# Antibody recognition of a DUF86 domain-containing protein

The surface covered by this antibody Fv is a largely helical face of a DUF86 domain-containing protein, where lysines, arginines and acidic side chains lie among hydrophobic ones. All structures and binding effects described here are computed estimates that await experimental confirmation.

Target: MKREFKDYVADIVDAIEKIEEFIQNRDFQDFKKDYKTVFAVIRALEIIGEAVKRIPDAIKTEYRQIPWRKIAGMRDKLIHDYSGVDIKVVWRTVKEDIPSIKPLFKEMLEKIKVE

Starting Fv: VH: QVQLVQSGAEVKKPGASVKVSCKASGYIFLDHNINWMRQAPGQGLEWMGWIRPELDFPKYADKFQGRVTFTLDTSISTAYMELSRLRSDDTAVYYCARKTDVELVIAYWGQGTLVTVSS VL: DVVMTQSPLSLPVTLGQPASISCRSSQSLVDKDGNNQLHWYLQKPGQSPQLLIYKASNRFSGVPDRFSGSGSGTDFTLKISRVEAEDVGVYYCMQDLNGTITFGQGTKLEIK

Co-folded model of the target and the binder:
């Protein structure tokens, strides 16, 4: 149980770090025009959402400062929006939301590794 | 057109709490953080923190940690700031504010809410 | 915490003359993408602050071209080429690097 969810937390941290790498030195116009990067970012966000859904609820109650349901819902919104993906929403997500949750998952991963 | 409309002025006694509202319109409320600032009379601006409505995830400035709470009512596109255990030096104008879409810089401000703390 | 220091704190200016305001940060404001996360605001008497310049040198929409910003790293300057009566108020620099916000003390601009 603990070993399995450790892999999902590691996947979340890795996906966050990949998003940061993908968008480095890009402004919004660069990002919007680079469809390869946009698709890679969207895929990394999907990985985060899927990994969050696979972490047991019992573990999530030990880390209540993490907004688990909202992070999982963010992935679902990107997938199920029939009006298309709003690139500005993706941009804000990676520029503001992702940096705000990164330290929470890094701290969680460090605690799990000590066990 | 982006608008942030705040609740009216409040007068409070020391030790009480105050809850200031910030009603947003002209955009999708869940898409943007709400920042809170304050300004004591004759003084400069001071950041109190922000909340991400979609994540319901607040960040508080260290000075206010433990006394301030940011909450939301997404059904009416409204953010709230509650400051507890009020002191006379909490007398200030309190502002909500939002960043622009692309530049991600604070540009849209509420009109401000004067909170006066006096015995 | 990042400390923002403005100079001068009081700035009396004759109408039509230039004005210059300095802002210094305790640490570099350059982000991972090379952008300076330093912004300038004007708070006119009785009003909420309004954005003038973002990311050191970019004029916000609707801001007159007599306002300009310059600088990089830790030292930044706001210039007004010809002060008008409507420019009266308090000017703030602000940093938002790394998810926290700090304002300078403010510079009160007054017409002599």
């Amino acid at each position: 149980m603990k070993r399995e969810f450790k892999d999902y937390v590691a996947d979340i941290v890795d996906a966050i770090e990949k998003i940061e790498e993908f968008i480095q030195n890009r402004d919004f116009q660069d990002f919007k025009k680079d469809y390869k990067t946009v698709f890679a970012v969207i895929r990394a966000l999907e990985i985060i959402g899927e990994a969050v859904k696979r972490i047991p609820d019992a573990i999530k109650t030990e880390y209540r400062q993490i907004p688990w349901r909202k992070i999982a819902g963010m992935r679902d919104k990107l997938i199920h929006d029939y009006s298309g993906v709003d690139i500005k929403v993706v941009w804000r997500t990676v520029k503001e939301d992702i940096p705000s949750i990164k330290p929470l998952f890094k701290e969680m991963l460090e605690k799990i590794k000590v066990e | 057109q982006v608008q942030l409309v705040q609740s009216g002025a409040e007068v409070k006694k020391p030790g009480a709490s105050v809850k200031v509202s910030c009603k947003a319109s002209g955009y999708i409320f869940l898409d943007h953080n709400i920042n809170w600032m304050r300004q004591a009379p004759g003084q400069g601006l001071e950041w109190m923190g922000w909340i991400r409505p979609e994540l319901d995830f607040p960040k508080y400035a260290d000075k206010f940690q433990g006394r301030v709470t940011f909450t939301l009512d997404t059904s009416i596109s409204t953010a709230y700031m509650e400051l507890s255990r009020l002191r006379s030096d909490d007398t200030a104008v309190y502002y909500c504010a939002r960043k622009t879409d692309v530049e991600l810089v604070i540009a849209y401000w509420g009109q401000g809410t004067l909170v006066t703390v006096s015995s | 915490d990042v400390v923002m220091t403005q100079s001068p704190l009081s700035l009396p200016v004759t109408l039509g003359q230039p004005a210059s305001i300095s802002c210094r940060s305790s640490q570099s404001l350059v982000d991972k993408d090379g952008n300076n996360q330093l912004h300038w605001y004007l708070q006119k008497p009785g009003q909420s602050p309004q954005l003038l310049i973002y990311k050191a040198s970019n004029r916000f929409s609707g801001v007159p071209d007599r306002f300009s910003g310059s600088g990089s790293g830790t030292d930044f300057t706001l210039k007004i080429s010809r002060v008008e009566a409507e420019d009266v108020g308090v000017y703030y620099c602000m940093q938002d690097l790394n998810g926290t916000i700090t304002f300078g003390q403010g510079t009160k601009l007054e017409i002599k």

H: and L: mark the binder's heavy and light chains, and target residues have no prefix. Numbering is sequential along each chain. Every mutant is made from the running best, initially the starting Fv.

## H:F57→L + H:V102→I

Computationally, this mutant binds far less favorably than the running best. Beforehand, H:F57 in CDR-H2 rests against P67, S100 and L104, while H:V102 in CDR-H3 meets F28 and K88 and makes a backbone hydrogen bond with W91. The mutant has no reliable pose, suggesting that hydrophobicity alone is insufficient at one or both sites.

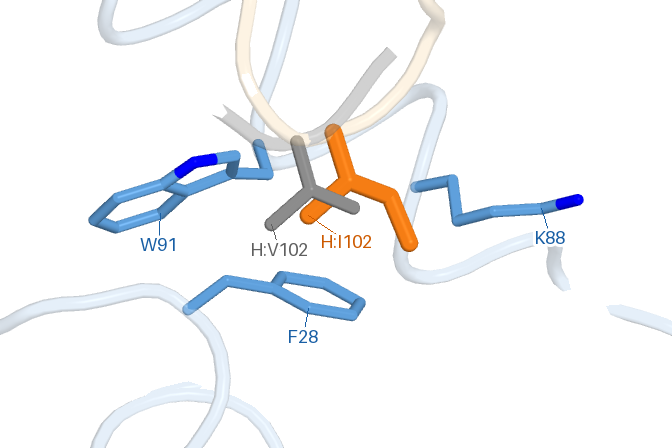
H:V102→I beside F28, K88 and W91, with the old side chain gray, the new one orange and target residues blue. Dashes in these pictures mark polar contacts in a single prediction; only those that persist from model to model count as bonds in the text.

## H:R52→D + H:L104→I

When these mutations enter the binder, predicted affinity falls sharply. H:R52 in CDR-H2 forms a salt bridge with D97 despite lying near R92, and H:L104 in CDR-H3 leans on K95. No dependable pose emerges. Aspartate might repel D97, but its effect cannot be separated from isoleucine's.

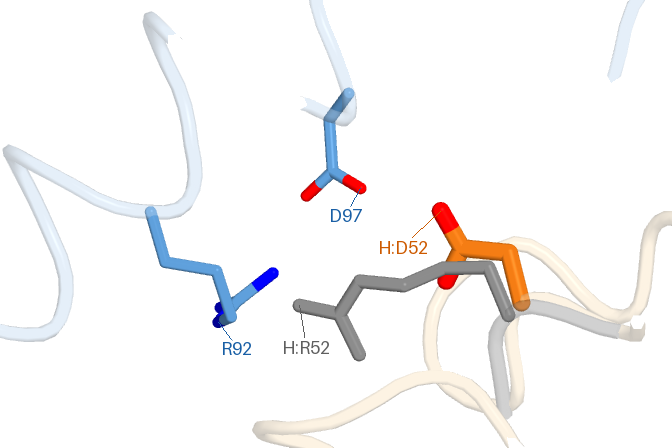
H:R52→D overlaid on the earlier pose, with R92 and D97.

## H:D31→L + L:D33→S

Should these mutations be made, recognition is expected to deteriorate. H:D31 in CDR-H1 pairs with K77, and L:D33 in CDR-L1 pairs with K95 while hydrogen-bonding to the N25 backbone. Neither replacement can form a salt bridge, a plausible cost, though the mutant's placement is uncertain.

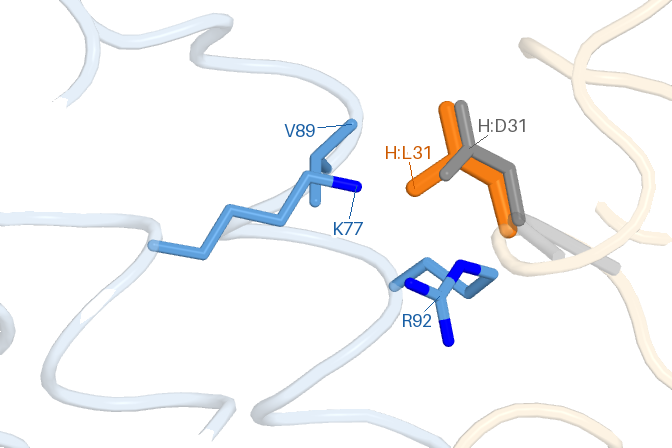
H:D31→L overlaid on the earlier pose, with K77, V89 and R92.

## H:V102→E

In the prediction, this mutation seems binding-neutral. Glutamate keeps valine's F28 contact and backbone bond with W91, and trades K88 packing for a hydrogen bond to Q29. Elsewhere, H:F57 loses touch with S100 and L104. Gains and losses may cancel, and valine stays.

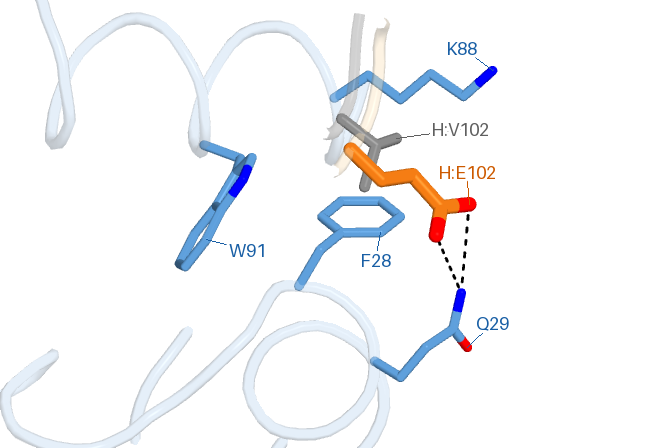
H:V102→E with F28, Q29, K88 and W91.

## H:F57→G + L:D33→N

With this pair in place, the modelled binder greatly underperforms the running best. Glycine removes the ring covering P67 and L104, and asparagine removes the charge facing K95. Either loss could matter, and the new contacts are unresolved.

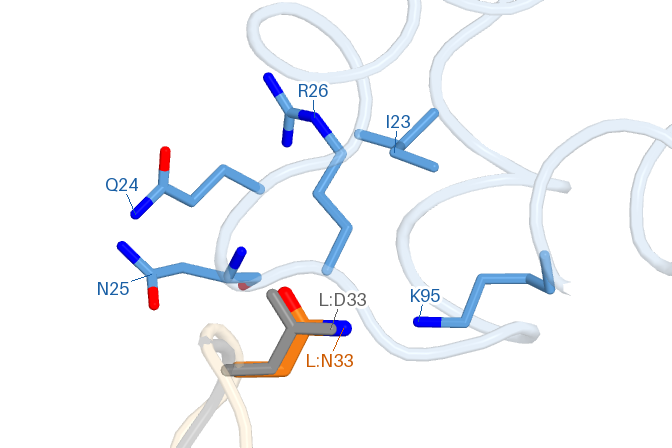
L:D33→N overlaid on the earlier pose, with Q24, N25, R26 and K95.

## H:L55→Q + H:F57→L

Computed binding compares very unfavorably with the running best. H:L55 in CDR-H2 ordinarily lies against K70 and D97. Making it polar while replacing the nearby aromatic ring may erode the loop's nonpolar surface, although no trustworthy pose confirms this.

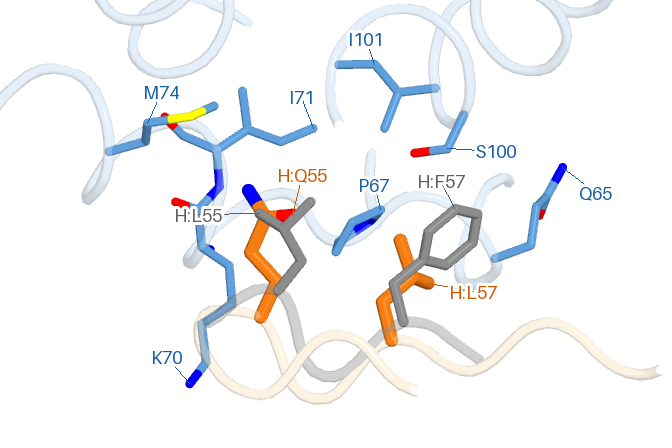
H:L55→Q + H:F57→L overlaid on the earlier pose, with P67, K70, I71 and S100.

## H:W50→Y + L:K32→N

Putting these into the binder lowers predicted affinity. H:W50 in CDR-H2 sits against S100, and L:K32 in CDR-L1 bridges to E20 while lying near the like charge of K102. The smaller ring or the missing charge could be responsible, but the mutant's geometry is unclear.

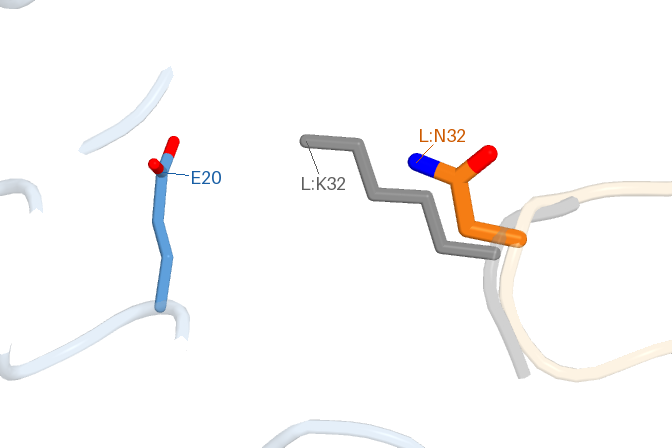
L:K32→N with E20.

## H:E54→R

Should this CDR-H2 charge be reversed, recognition is predicted to improve greatly, and the mutant becomes the running best. Glutamate forms a salt bridge with R92, whereas arginine lies along K77 and hydrogen-bonds to its backbone.

The neighbors adjust too. H:H32 meets R92, H:N33 hydrogen-bonds to E96, and H:R52 bonds to the E96 backbone and escapes the like charge of R92, while L:K32 loses its bridge to E20. Arginine's reach and hydrogen-bond donors may allow a better seating of the heavy chain, worth more than the lost salt bridges.

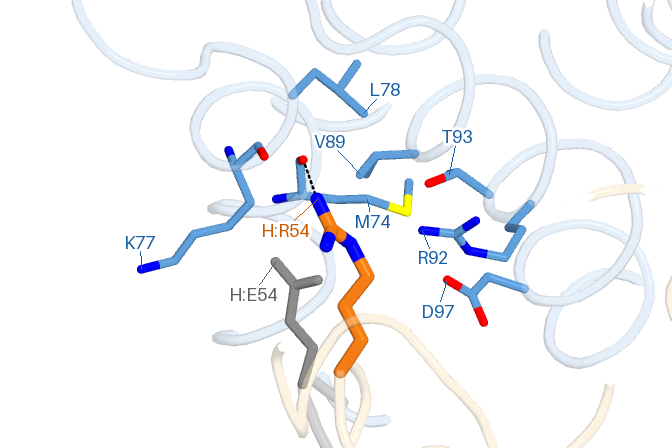
H:E54→R with M74, K77, R92 and D97.

## H:R54→M + H:V102→E

This pair seems to hurt predicted binding. Methionine still touches K77 but lacks arginine's bond to its backbone. Glutamate again reaches Q29, giving up packing against K88 and W91. H:D101 also loses its backbone bond with R92, and H:L104 its E96 contact. Because H:V102→E alone is about neutral in the starting Fv, suspicion falls on methionine, though the background differs.

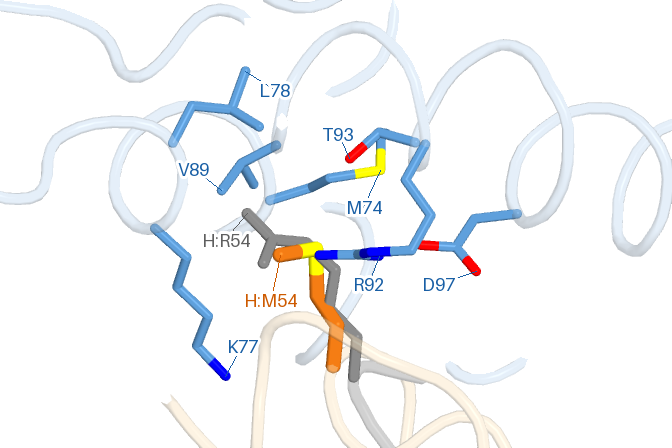
H:R54→M with M74, K77, R92 and D97.

## H:L104→W

With tryptophan here, the binder is predicted to fall far short of the running best. Leucine nestles against R92, K95 and E96, whose side chains offer nonpolar stems beneath their charges. The mutant has no well-defined pose, and the bulky, rigid indole probably suits this surface less well.

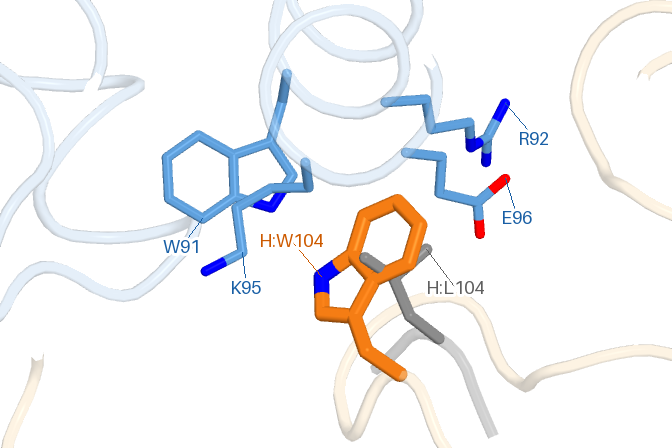
H:L104→W with W91, R92, K95 and E96.

## H:F57→D

Computationally, this mutant binds much less favorably than the running best. A small carboxylate replaces the ring lying on P67, S100 and L104, and no convincing complex results. This single mutation isolates the position and suggests that the mostly nonpolar patch needs a hydrophobic partner.

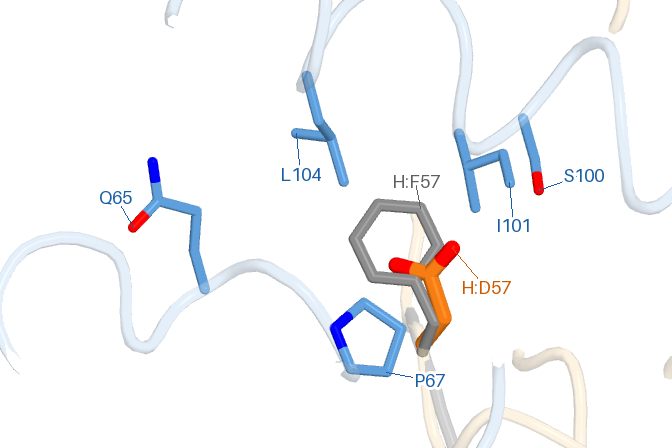
H:F57→D overlaid on the earlier pose, with P67, S100, I101 and L104.

## L:N35→I

When isoleucine enters this CDR-L1 position, predicted affinity holds. Neither side chain makes a lasting contact with the target, which may explain the indifference. The mutation is not carried forward.

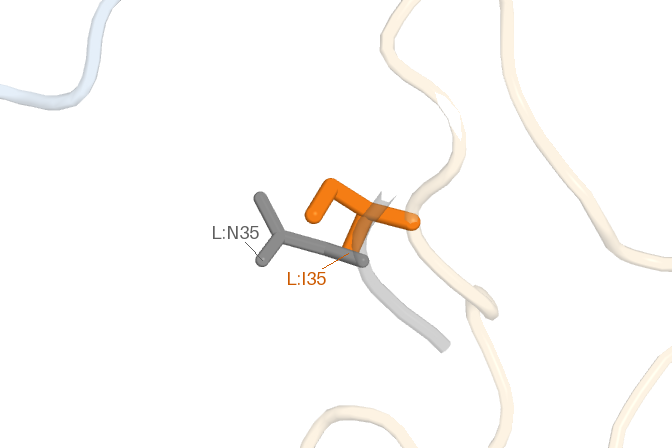
L:N35→I, with no target residue near enough to draw.

## H:W50→M + H:F57→E

Should both aromatic residues be replaced, recognition is expected to deteriorate severely. Their rings share S100, with H:F57 extending to P67 and L104. The mutant cannot be placed reliably. Its outcome echoes the acidic H:F57→D, although methionine may contribute.

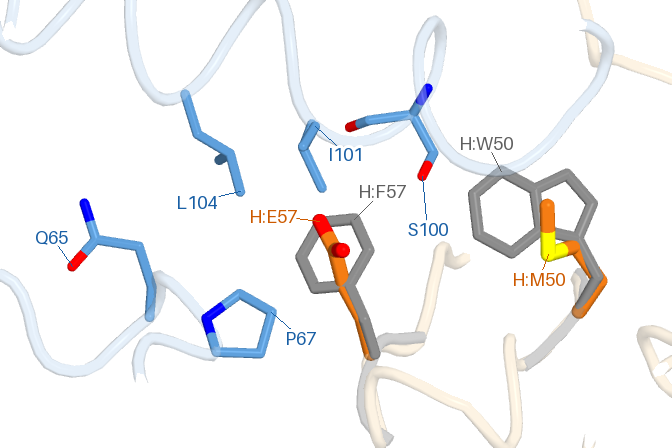
H:W50→M + H:F57→E overlaid on the earlier pose, with P67, S100 and L104.

## H:P53→T + L:N98→D

This pair seems to help predicted binding greatly, and both mutations join the running best. Neither position, in CDR-H2 and CDR-L3 respectively, touches the target consistently before or after. Elsewhere, H:N33 gains a hydrogen bond to D97, H:L55 reaches I71 and H:F57 reaches I101. H:D31 loses a salt bridge with R92, and H:R52 a hydrogen bond to S100.

Removing proline's backbone constraint may let CDR-H2 settle onto the isoleucines. Direct contacts do not explain the gain, however, and neither mutation can be credited alone.

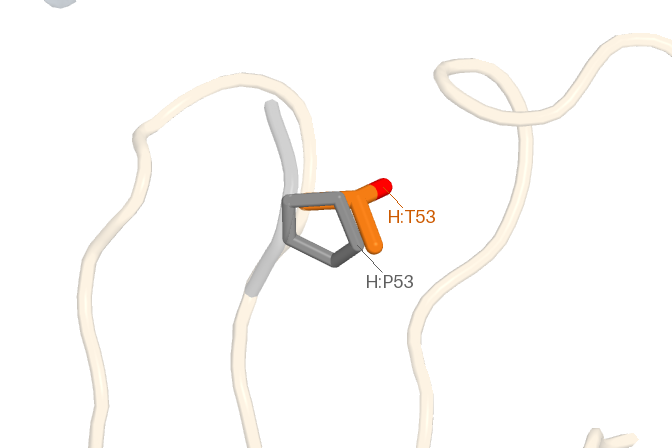
H:P53→T, with no target residue near enough to draw.

## H:N33→R + H:D101→A

With these in place, the modelled binder trails the running best by a wide margin. H:N33 in CDR-H1 hydrogen-bonds to E96 and D97, while H:D101 in CDR-H3 bridges to K88 and makes a backbone bond with R92. The new arrangement is uncertain. Arginine may be too long despite its complementary charge, and alanine cannot keep the salt bridge.

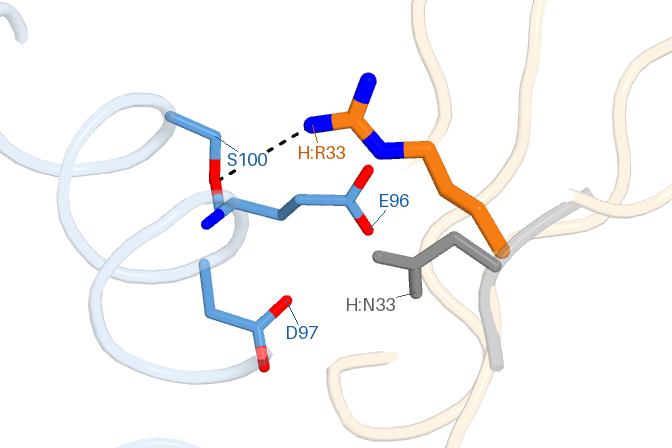
H:N33→R with E96, D97 and S100.

## H:L55→N + H:L104→I

Computed binding is far less favorable than that of the running best. H:L55 covers K70, I71 and D97, and H:L104 covers R92, K95 and E96. A shorter polar side chain at one site or altered branching at the other could spoil the fit, but no clear pose distinguishes these possibilities.

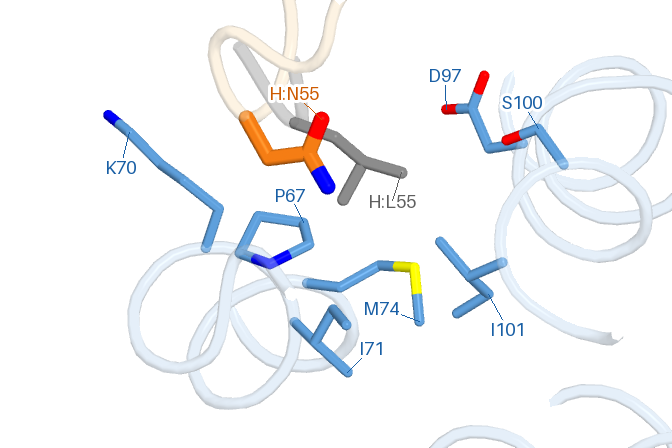
H:L55→N overlaid on the earlier pose, with K70, I71, M74 and D97.

## H:L104→W alongside H:T53 and L:D98

When tryptophan enters this background, predicted affinity again falls steeply. Here a pose is available, and tryptophan touches R92, K95 and E96 as leucine does. H:D101 gains packing against K88 but loses its backbone bond with R92, H:V102 leaves F28, and H:R52 leaves S100. The larger ring appears to keep its own contacts at its neighbors' expense, so leucine stays.

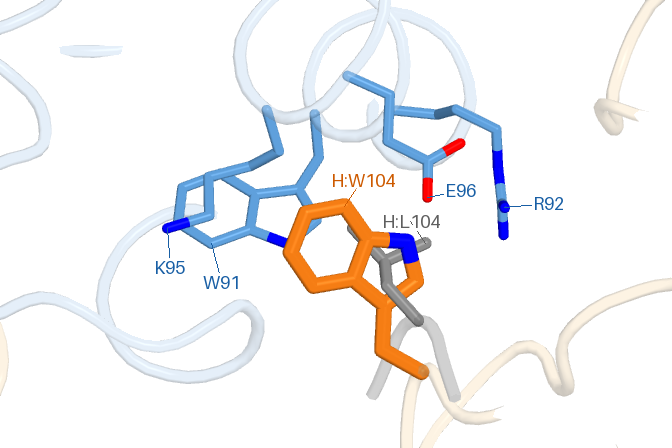
H:L104→W with W91, R92, K95 and E96.

## H:P53→T + H:E54→R + L:N98→D

The best design in the series carries these mutations and is predicted to bind far better than the starting Fv, with a confidently modelled interface.

Final Fv: VH: QVQLVQSGAEVKKPGASVKVSCKASGYIFLDHNINWMRQAPGQGLEWMGWIRTRLDFPKYADKFQGRVTFTLDTSISTAYMELSRLRSDDTAVYYCARKTDVELVIAYWGQGTLVTVSS VL: DVVMTQSPLSLPVTLGQPASISCRSSQSLVDKDGNNQLHWYLQKPGQSPQLLIYKASNRFSGVPDRFSGSGSGTDFTLKISRVEAEDVGVYYCMQDLDGTITFGQGTKLEIK

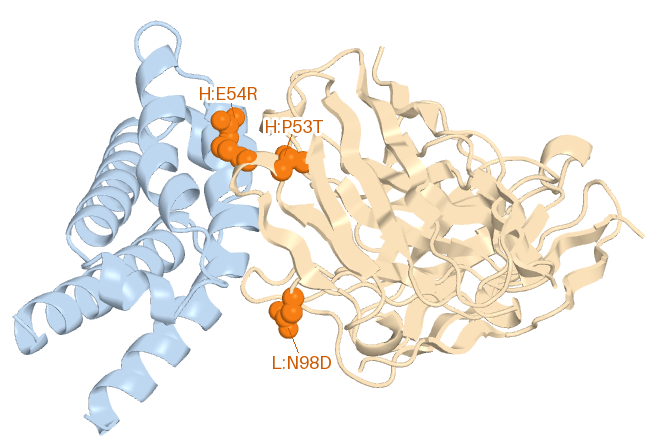
The final complex, with the target pale blue, the binder pale orange and side chains that differ from the start as orange spheres.

## What this target wants from a binder

The predictions favor an interface carried mainly by the heavy chain, with well-fitted hydrophobic side chains. H:F57 covers P67, S100, I101 and L104, accompanied by H:L55 on K70 and I71 and H:W50 on S100. In CDR-H3, H:V102 meets F28, K88 and W91, and the medium-sized H:L104 fits against R92, K95 and E96.

The favored polar partners are H:N33 for E96 and D97, basic H:K99 for E96, H:R52 for the E96 backbone, and acidic H:D101 and L:D33 for K88 and K95 respectively. H:R54 is preferred to glutamate, although its K77 contact is not a steady feature of the final model. H:T53 and L:D98 are favored as a pair, apparently acting indirectly.

The clearest things to avoid are an acid in place of H:F57 and tryptophan in place of H:L104. Paired mutations that trim the CDR-H2 hydrophobic residues or remove the interface aspartates also fare poorly in the predictions, though individual blame remains unresolved.